Interviewer: What is the target, and where does the binder sit on it?

Designer: It is a bacterial toxin of the RelE/StbE family, an mRNA interferase from a type II toxin-antitoxin system. The site spans helices, loops and strands, with a hydrophobic patch beside several arginines. The structures, and every gain, loss or tie described here, are computed estimates rather than measurements.

Interviewer: The target sequence is: MWQIEFKPKAAKELRKLDPKHARQILSWLRVRLDSGADPRLFAEQLTGNFKDFWRFRIGDFRIVFQPEEQKLLILVVRIAHRKEVYHTDLN

The starting binder, a nanobody of 115 residues, is: QVQLQESGGGLVQAGGSLRLSCAVSGIPVSDLYMYWYRQAPGKQRELVAIINLKGETGYADSAKGRFTISRDNTKNTVYLQMDNLKPEDTAVYYCNADDDYGDYWGQGTQVTVSS

Predicted complex (target, then binder):
Amino acid sequence: MWQIEFKPKAAKELRKLDPKHARQILSWLRVRLDSGADPRLFAEQLTGNFKDFWRFRIGDFRIVFQPEEQKLLILVVRIAHRKEVYHTDLN
Amino acid sequence: QVQLQESGGGLVQAGGSLRLSCAVSGIPVSDLYMYWYRQAPGKQRELVAIINLKGETGYADSAKGRFTISRDNTKNTVYLQMDNLKPEDTAVYYCNADDDYGDYWGQGTQVTVSS
Repeated sequence: MWQIEFKPKAAKELRKLDPKHARQILSWLRVRLDSGADPRLFAEQLTGNFKDFWRFRIGDFRIVFQPEEQKLLILVVRIAHRKEVYHTDLN
Repeated sequence: QVQLQESGGGLVQAGGSLRLSCAVSGIPVSDLYMYWYRQAPGKQRELVAIINLKGETGYADSAKGRFTISRDNTKNTVYLQMDNLKPEDTAVYYCNADDDYGDYWGQGTQVTVSS
């Protein structure tokens, strides 16, 4: 069973969202994680220097994460609107 | 405009099979993540199956071993083959797709599995 954790920046980004959108994101993730399917099937792997990162598409939002396969852990590093022009702010 | 139209639902006896189709217009299916969801009365909508851009497939635990998602790029259509159906599979089944620009839903097709 895959688990999810949010890094401090992503947790802060989630808390700043309108509650409706925050609930949409969390519900989307729970449905997929509870399904038993590999969460990477729902995501794109990023390219170039960011190959260790993956991205979910949830409505107008993009959720950037690192999978830690040994721990079955989805570590979310960013939550941003799809119109965000800066993608290099990944840690 | 992107449109999704499900078909193939109906009444079937337990143990039987059914094939759902999702015809897509307005965009090639190969450019979309494609999903099947279902929703029984009084329950939350749940994922059934996914086929991603690379053609890799995944299934919810409730569907594994019984259901198969596939894609026909020539007909621009996605299928859900459902075998060994159980009364618990009774639900409205929805085709869903997304890409970087949108999230698209069909109207749903009823599947009823009688004992």

Numbering runs sequentially along each chain, with no antibody scheme. How do the two meet?

Designer: The binder's CDR1, CDR2 and framework cover the target's R32, S35, L41 and F42, while CDR3 reaches toward its R57, R62 and R82. Each variant is compared with the parent sequence, the best design so far.

Interviewer: Take G102->D in the binder's CDR3, where the glycine has no steady contact with the target. Would this variant be predicted to lose its grip?

Designer: Yes, its predicted grip loosens sharply, and no reliable bound pose emerges. Contacts don't explain this. Glycine allows backbone angles that other residues resist, so the loop may need it to hold its shape.

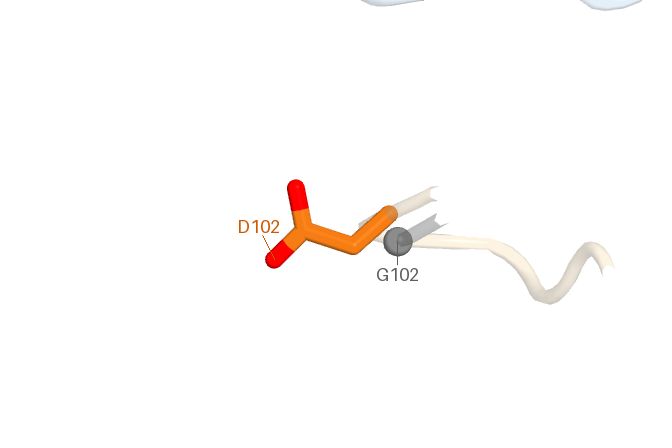
G102->D is laid onto the parent's pose with no target residue near enough to draw; in the close-ups, old side chains are gray, new ones orange and target residues blue. The close-ups each come from a single predicted structure, whose polar contacts are dashed; some don't hold up in repeat predictions, and the text doesn't count them.

Interviewer: The binder's D100, also in CDR3, hydrogen-bonds through its backbone to the target's R62 and R82, and lies near the like-charged E44. What's the likely effect of D100->E?

Designer: Likely a large loss in binding, with the binder no longer placed convincingly. Glutamate keeps the charge but carries it one carbon farther out, so the exact placement of that charge may matter.

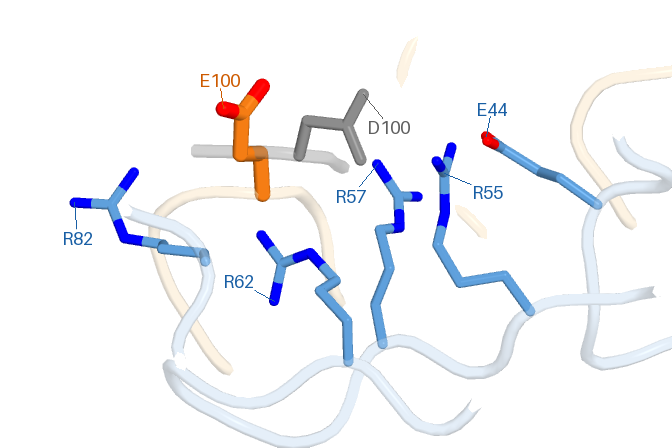
D100->E is shown with the target's E44, R55, R57, R62 and R82.

Interviewer: D100->T removes the charge from that same spot beside the target's E44. Does this variant lose affinity?

Designer: Yes, much of the predicted affinity is lost, and the pose becomes uncertain. Any relief from repulsion is apparently outweighed. Aspartate's shape and charge together may suit the surrounding arginines better than a neutral, branched side chain.

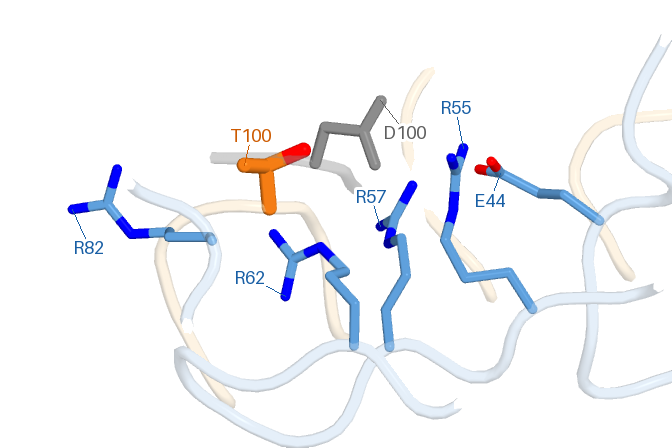
D100->T is shown among the target's E44, R55, R57, R62 and R82.

Interviewer: In CDR3, D98 forms a salt bridge with the target's R57. Up, down or flat: how does D98->S affect binding?

Designer: Down, and steeply, in the prediction, with no dependable pose. Serine is shorter and uncharged, so it cannot make that salt bridge, which probably anchors the loop.

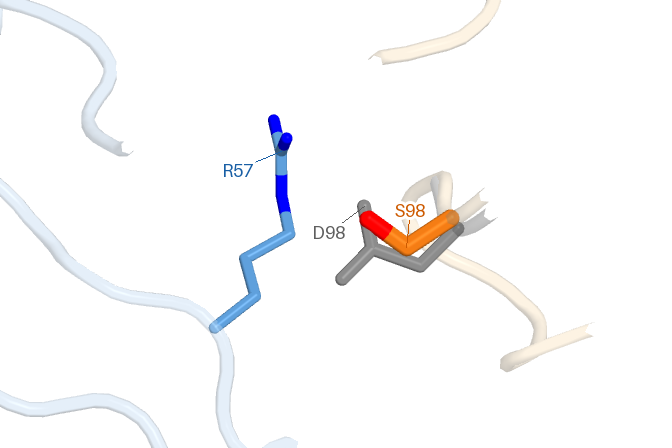
D98->S is shown beside the target's R57.

Interviewer: Over in CDR2, the binder's E56 only grazes the target's L41. Does E56->Y make a better binder?

Designer: No, it is predicted to be a much worse one, without a settled pose. So light a contact explains little. The ring may be awkward to accommodate, or the lost negative charge may matter against an arginine-rich target.

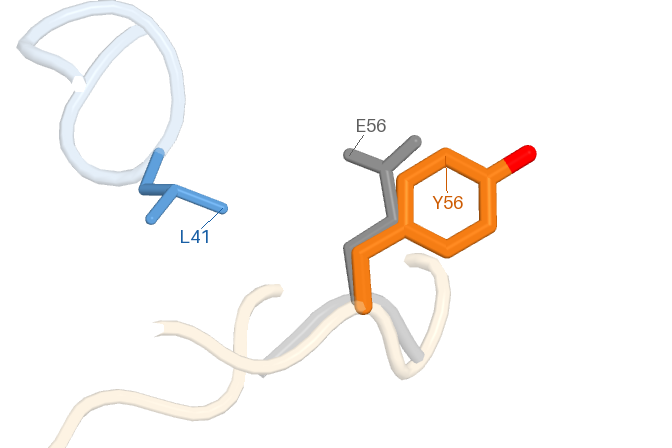
E56->Y is shown near the target's L41.

Interviewer: G58, also in the binder's CDR2, brushes the same target leucine. Would G58->D loosen the grip?

Designer: Yes, the modelled grip loosens greatly, and the binder finds no clear position. There may be little room for a side chain here, or the backbone may depend on glycine.

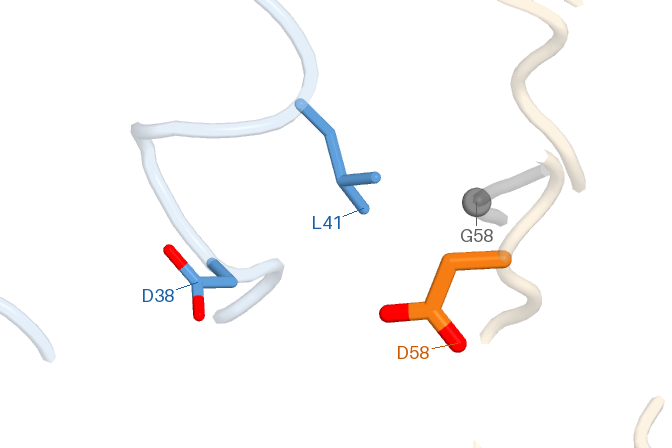
G58->D is shown with the target's D38 and L41.

Interviewer: In CDR1, Y33 hydrogen-bonds to the backbone of the target's A43 and rests against its E44 and R57. What's the likely effect of Y33->V?

Designer: Likely a severe loss in binding, and the pose is no longer trustworthy. Valine has neither the ring nor the hydroxyl, so this variant can't tell us which is missed more.

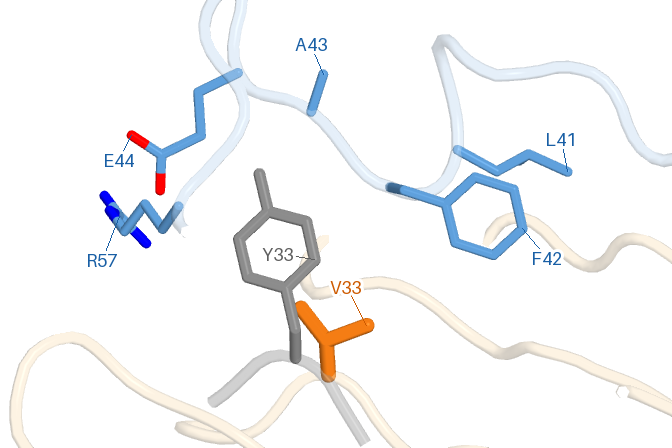
Y33->V is shown with the target's L41, F42, A43, E44 and R57.

Interviewer: Y33->F keeps the ring for that packing and removes only the hydroxyl. Is affinity lost?

Designer: Yes, predicted affinity falls heavily, again without a credible pose. The ring alone is not enough, which suggests that the hydrogen bond to the backbone of the target's A43 helps position the binder.

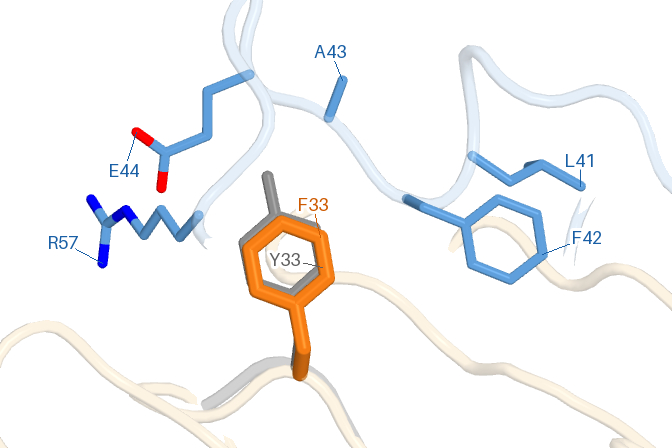
Y33->F is shown against the target's L41, F42, A43, E44 and R57.

Interviewer: Back in CDR3, D99 has only a glancing contact with the target's R57. Up, down or flat for D99->N?

Designer: Up, a clear predicted gain, and this variant becomes the parent sequence. The asparagine still just skims the target's R57, so that contact doesn't explain it. Removing the middle charge from three consecutive aspartates may ease repulsion within the loop.

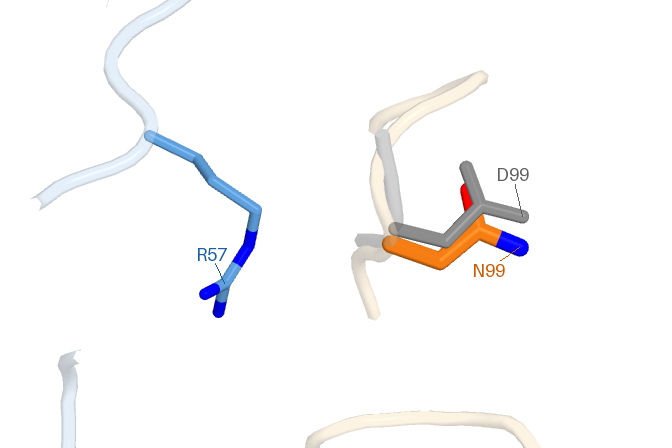
D99->N is shown near the target's R57.

Interviewer: The binder's I50, in CDR2, sits against the target's L41 and F42. Does I50->N improve on the new parent?

Designer: No, it is computed to bind far worse, with no convincing pose. A polar amide is a poor partner for leucine and phenylalanine, and burying it probably costs hydrogen bonds to water that the patch cannot replace.

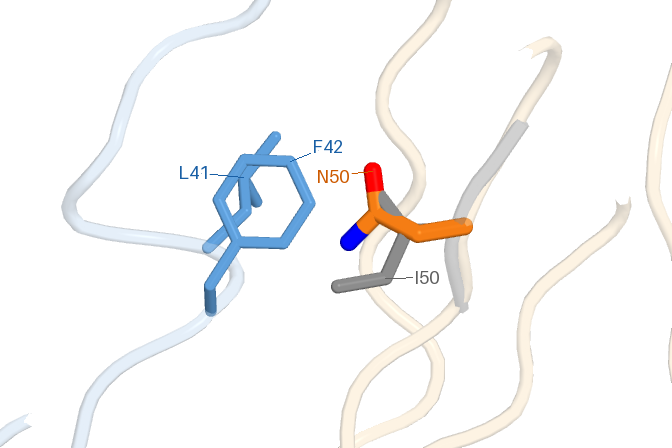
I50->N is laid onto the parent's pose beside the target's L41 and F42.

Interviewer: In this parent, the binder's D100 keeps its earlier contacts and also forms a salt bridge with the target's R62. Would D100->W lose grip?

Designer: Yes, the predicted grip is far weaker, and the pose is unresolved. Tryptophan can stack against arginines, but it cannot replace a salt bridge, and its broad, rigid ring may fit poorly.

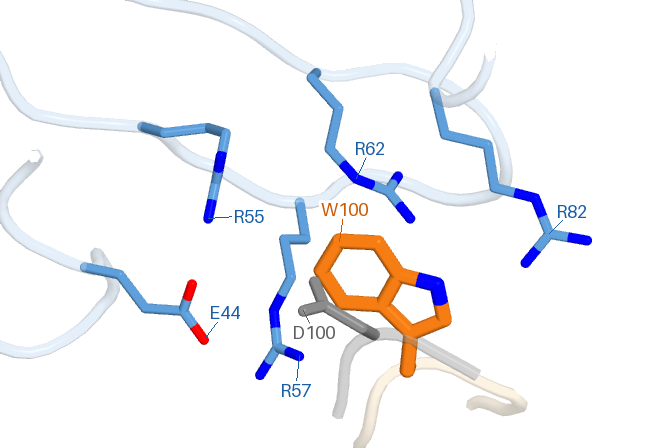
D100->W is shown with the target's E44, R55, R57, R62 and R82.

Interviewer: The binder's Y35, in CDR1, leans on the target's F42. What's the likely effect of Y35->W?

Designer: Likely a major loss in binding, with no well-defined complex. The side chain stays aromatic, but the larger ring system may crowd a surface that tyrosine already fits.

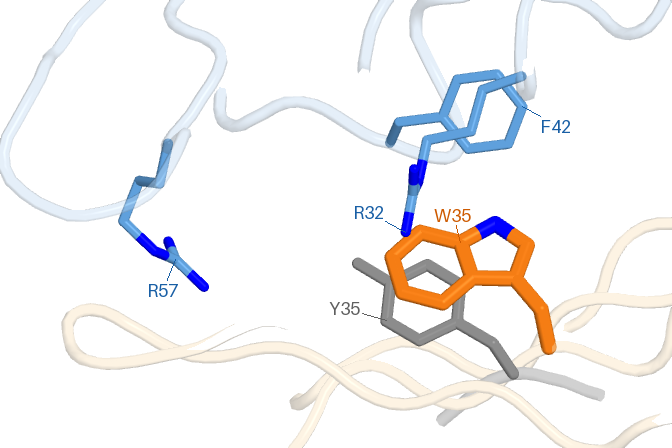
Y35->W is shown with the target's R32, F42 and R57.

Interviewer: The binder's T57, in CDR2, makes only slight contact with the target's L41. Does T57->I lose affinity?

Designer: No, it gains predicted affinity, and the new parent sequence carries both this substitution and D99->N. Isoleucine's contact with the target's L41 is just as slight, so added packing is not an evident cause. It keeps threonine's branched shape and may steady the local backbone.

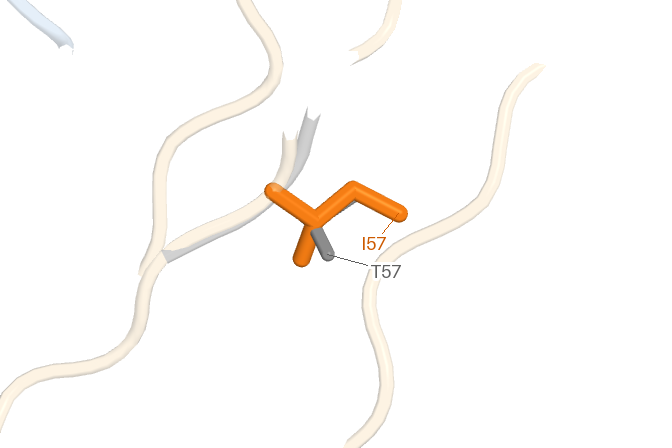
T57->I is shown with no target residue close enough to draw.

Interviewer: Now the binder's D100 makes salt bridges with the target's R55 and R62, keeps its backbone hydrogen bonds, and still lies near the target's E44. Up, down or flat for D100->K?

Designer: Down, a plain predicted loss, so the parent stays. The backbone hydrogen bonds to the target's R62 and R82 survive, but both salt bridges go, along with the like-charge contact at E44. The arginines seem to count for more than that glutamate. Flexible lysine at least retains a pose, so length alone can't explain the earlier losses here.

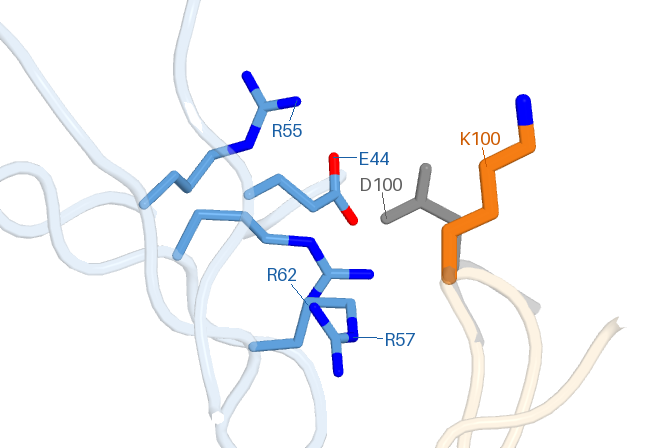
D100->K is shown with the target's E44, R55, R57 and R62.

Interviewer: G58->M puts a hydrophobic side chain where the binder's glycine lightly meets the target's L41. Is that a better binder?

Designer: No, a far worse one by prediction, lacking any firm pose. Both a charged and a nonpolar replacement fare badly, which points to space or backbone geometry more than polarity.

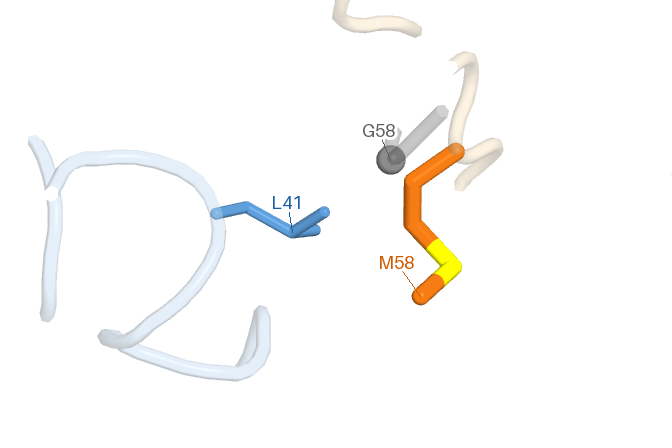
G58->M is shown beside the target's L41.

Interviewer: The binder's D103, in CDR3, has no persistent contact with the target. Would D103->E loosen the grip?

Designer: No, the predicted grip stays about the same, and the parent is kept. Glutamate makes no lasting contact either, so its extra length probably has little to disturb.

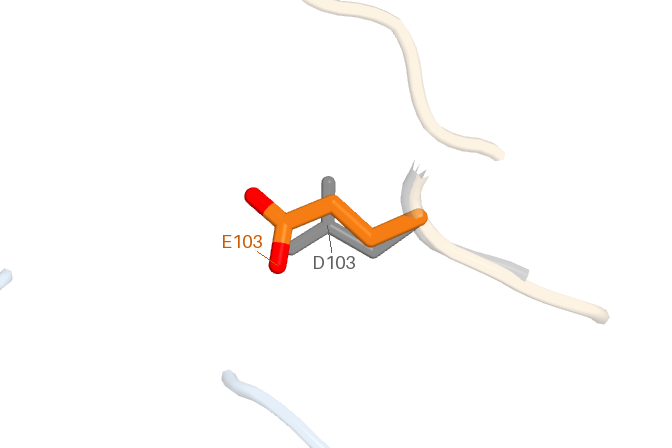
D103->E is shown with no target residue within drawing range.

Interviewer: Which design comes out best overall?

Designer: The one with T57->I and D99->N. It is predicted to bind far better than the start, though confidence in its interface is only moderate. Its sequence is: QVQLQESGGGLVQAGGSLRLSCAVSGIPVSDLYMYWYRQAPGKQRELVAIINLKGEIGYADSAKGRFTISRDNTKNTVYLQMDNLKPEDTAVYYCNADNDYGDYWGQGTQVTVSS

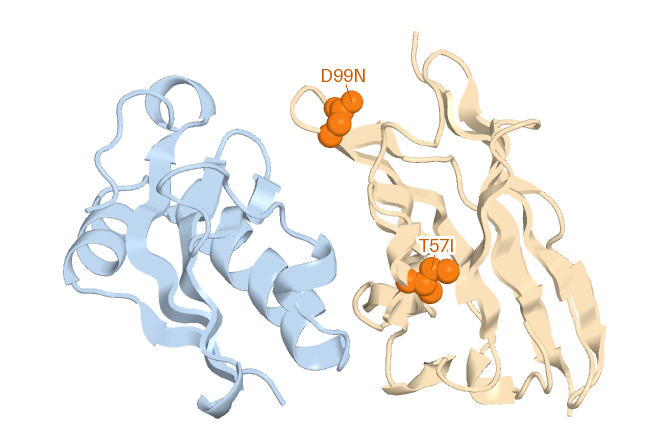
The final complex is shown with the target in pale blue, the binder in pale orange and the side chains changed from the start as orange spheres.

Interviewer: So what does this target want from a binder?

Designer: The predictions favor a close-fitting cover for the target's L41 and F42, with a hydrophobic isoleucine at binder position 50 and tyrosine, rather than tryptophan, at 35. They favor tyrosine at 33, whose hydroxyl can reach the backbone of the target's A43. They also favor aspartates at 98 and 100, the first pairing with the target's R57 and the second with its R55 and R62.

The binder's framework contributes too, with Y37 on the target's R32, L47 on its S35 and F42, and A60 and D61 at its S35, though no variant tests these.

The predictions argue against replacing the binder's glycines at 58 and 102, putting tyrosine at 56, or assuming that a conservative swap is safe at a key contact. Both predicted gains come at the margins of the interface, from isoleucine at binder position 57 and neutral asparagine at 99, with the main contacts left in place.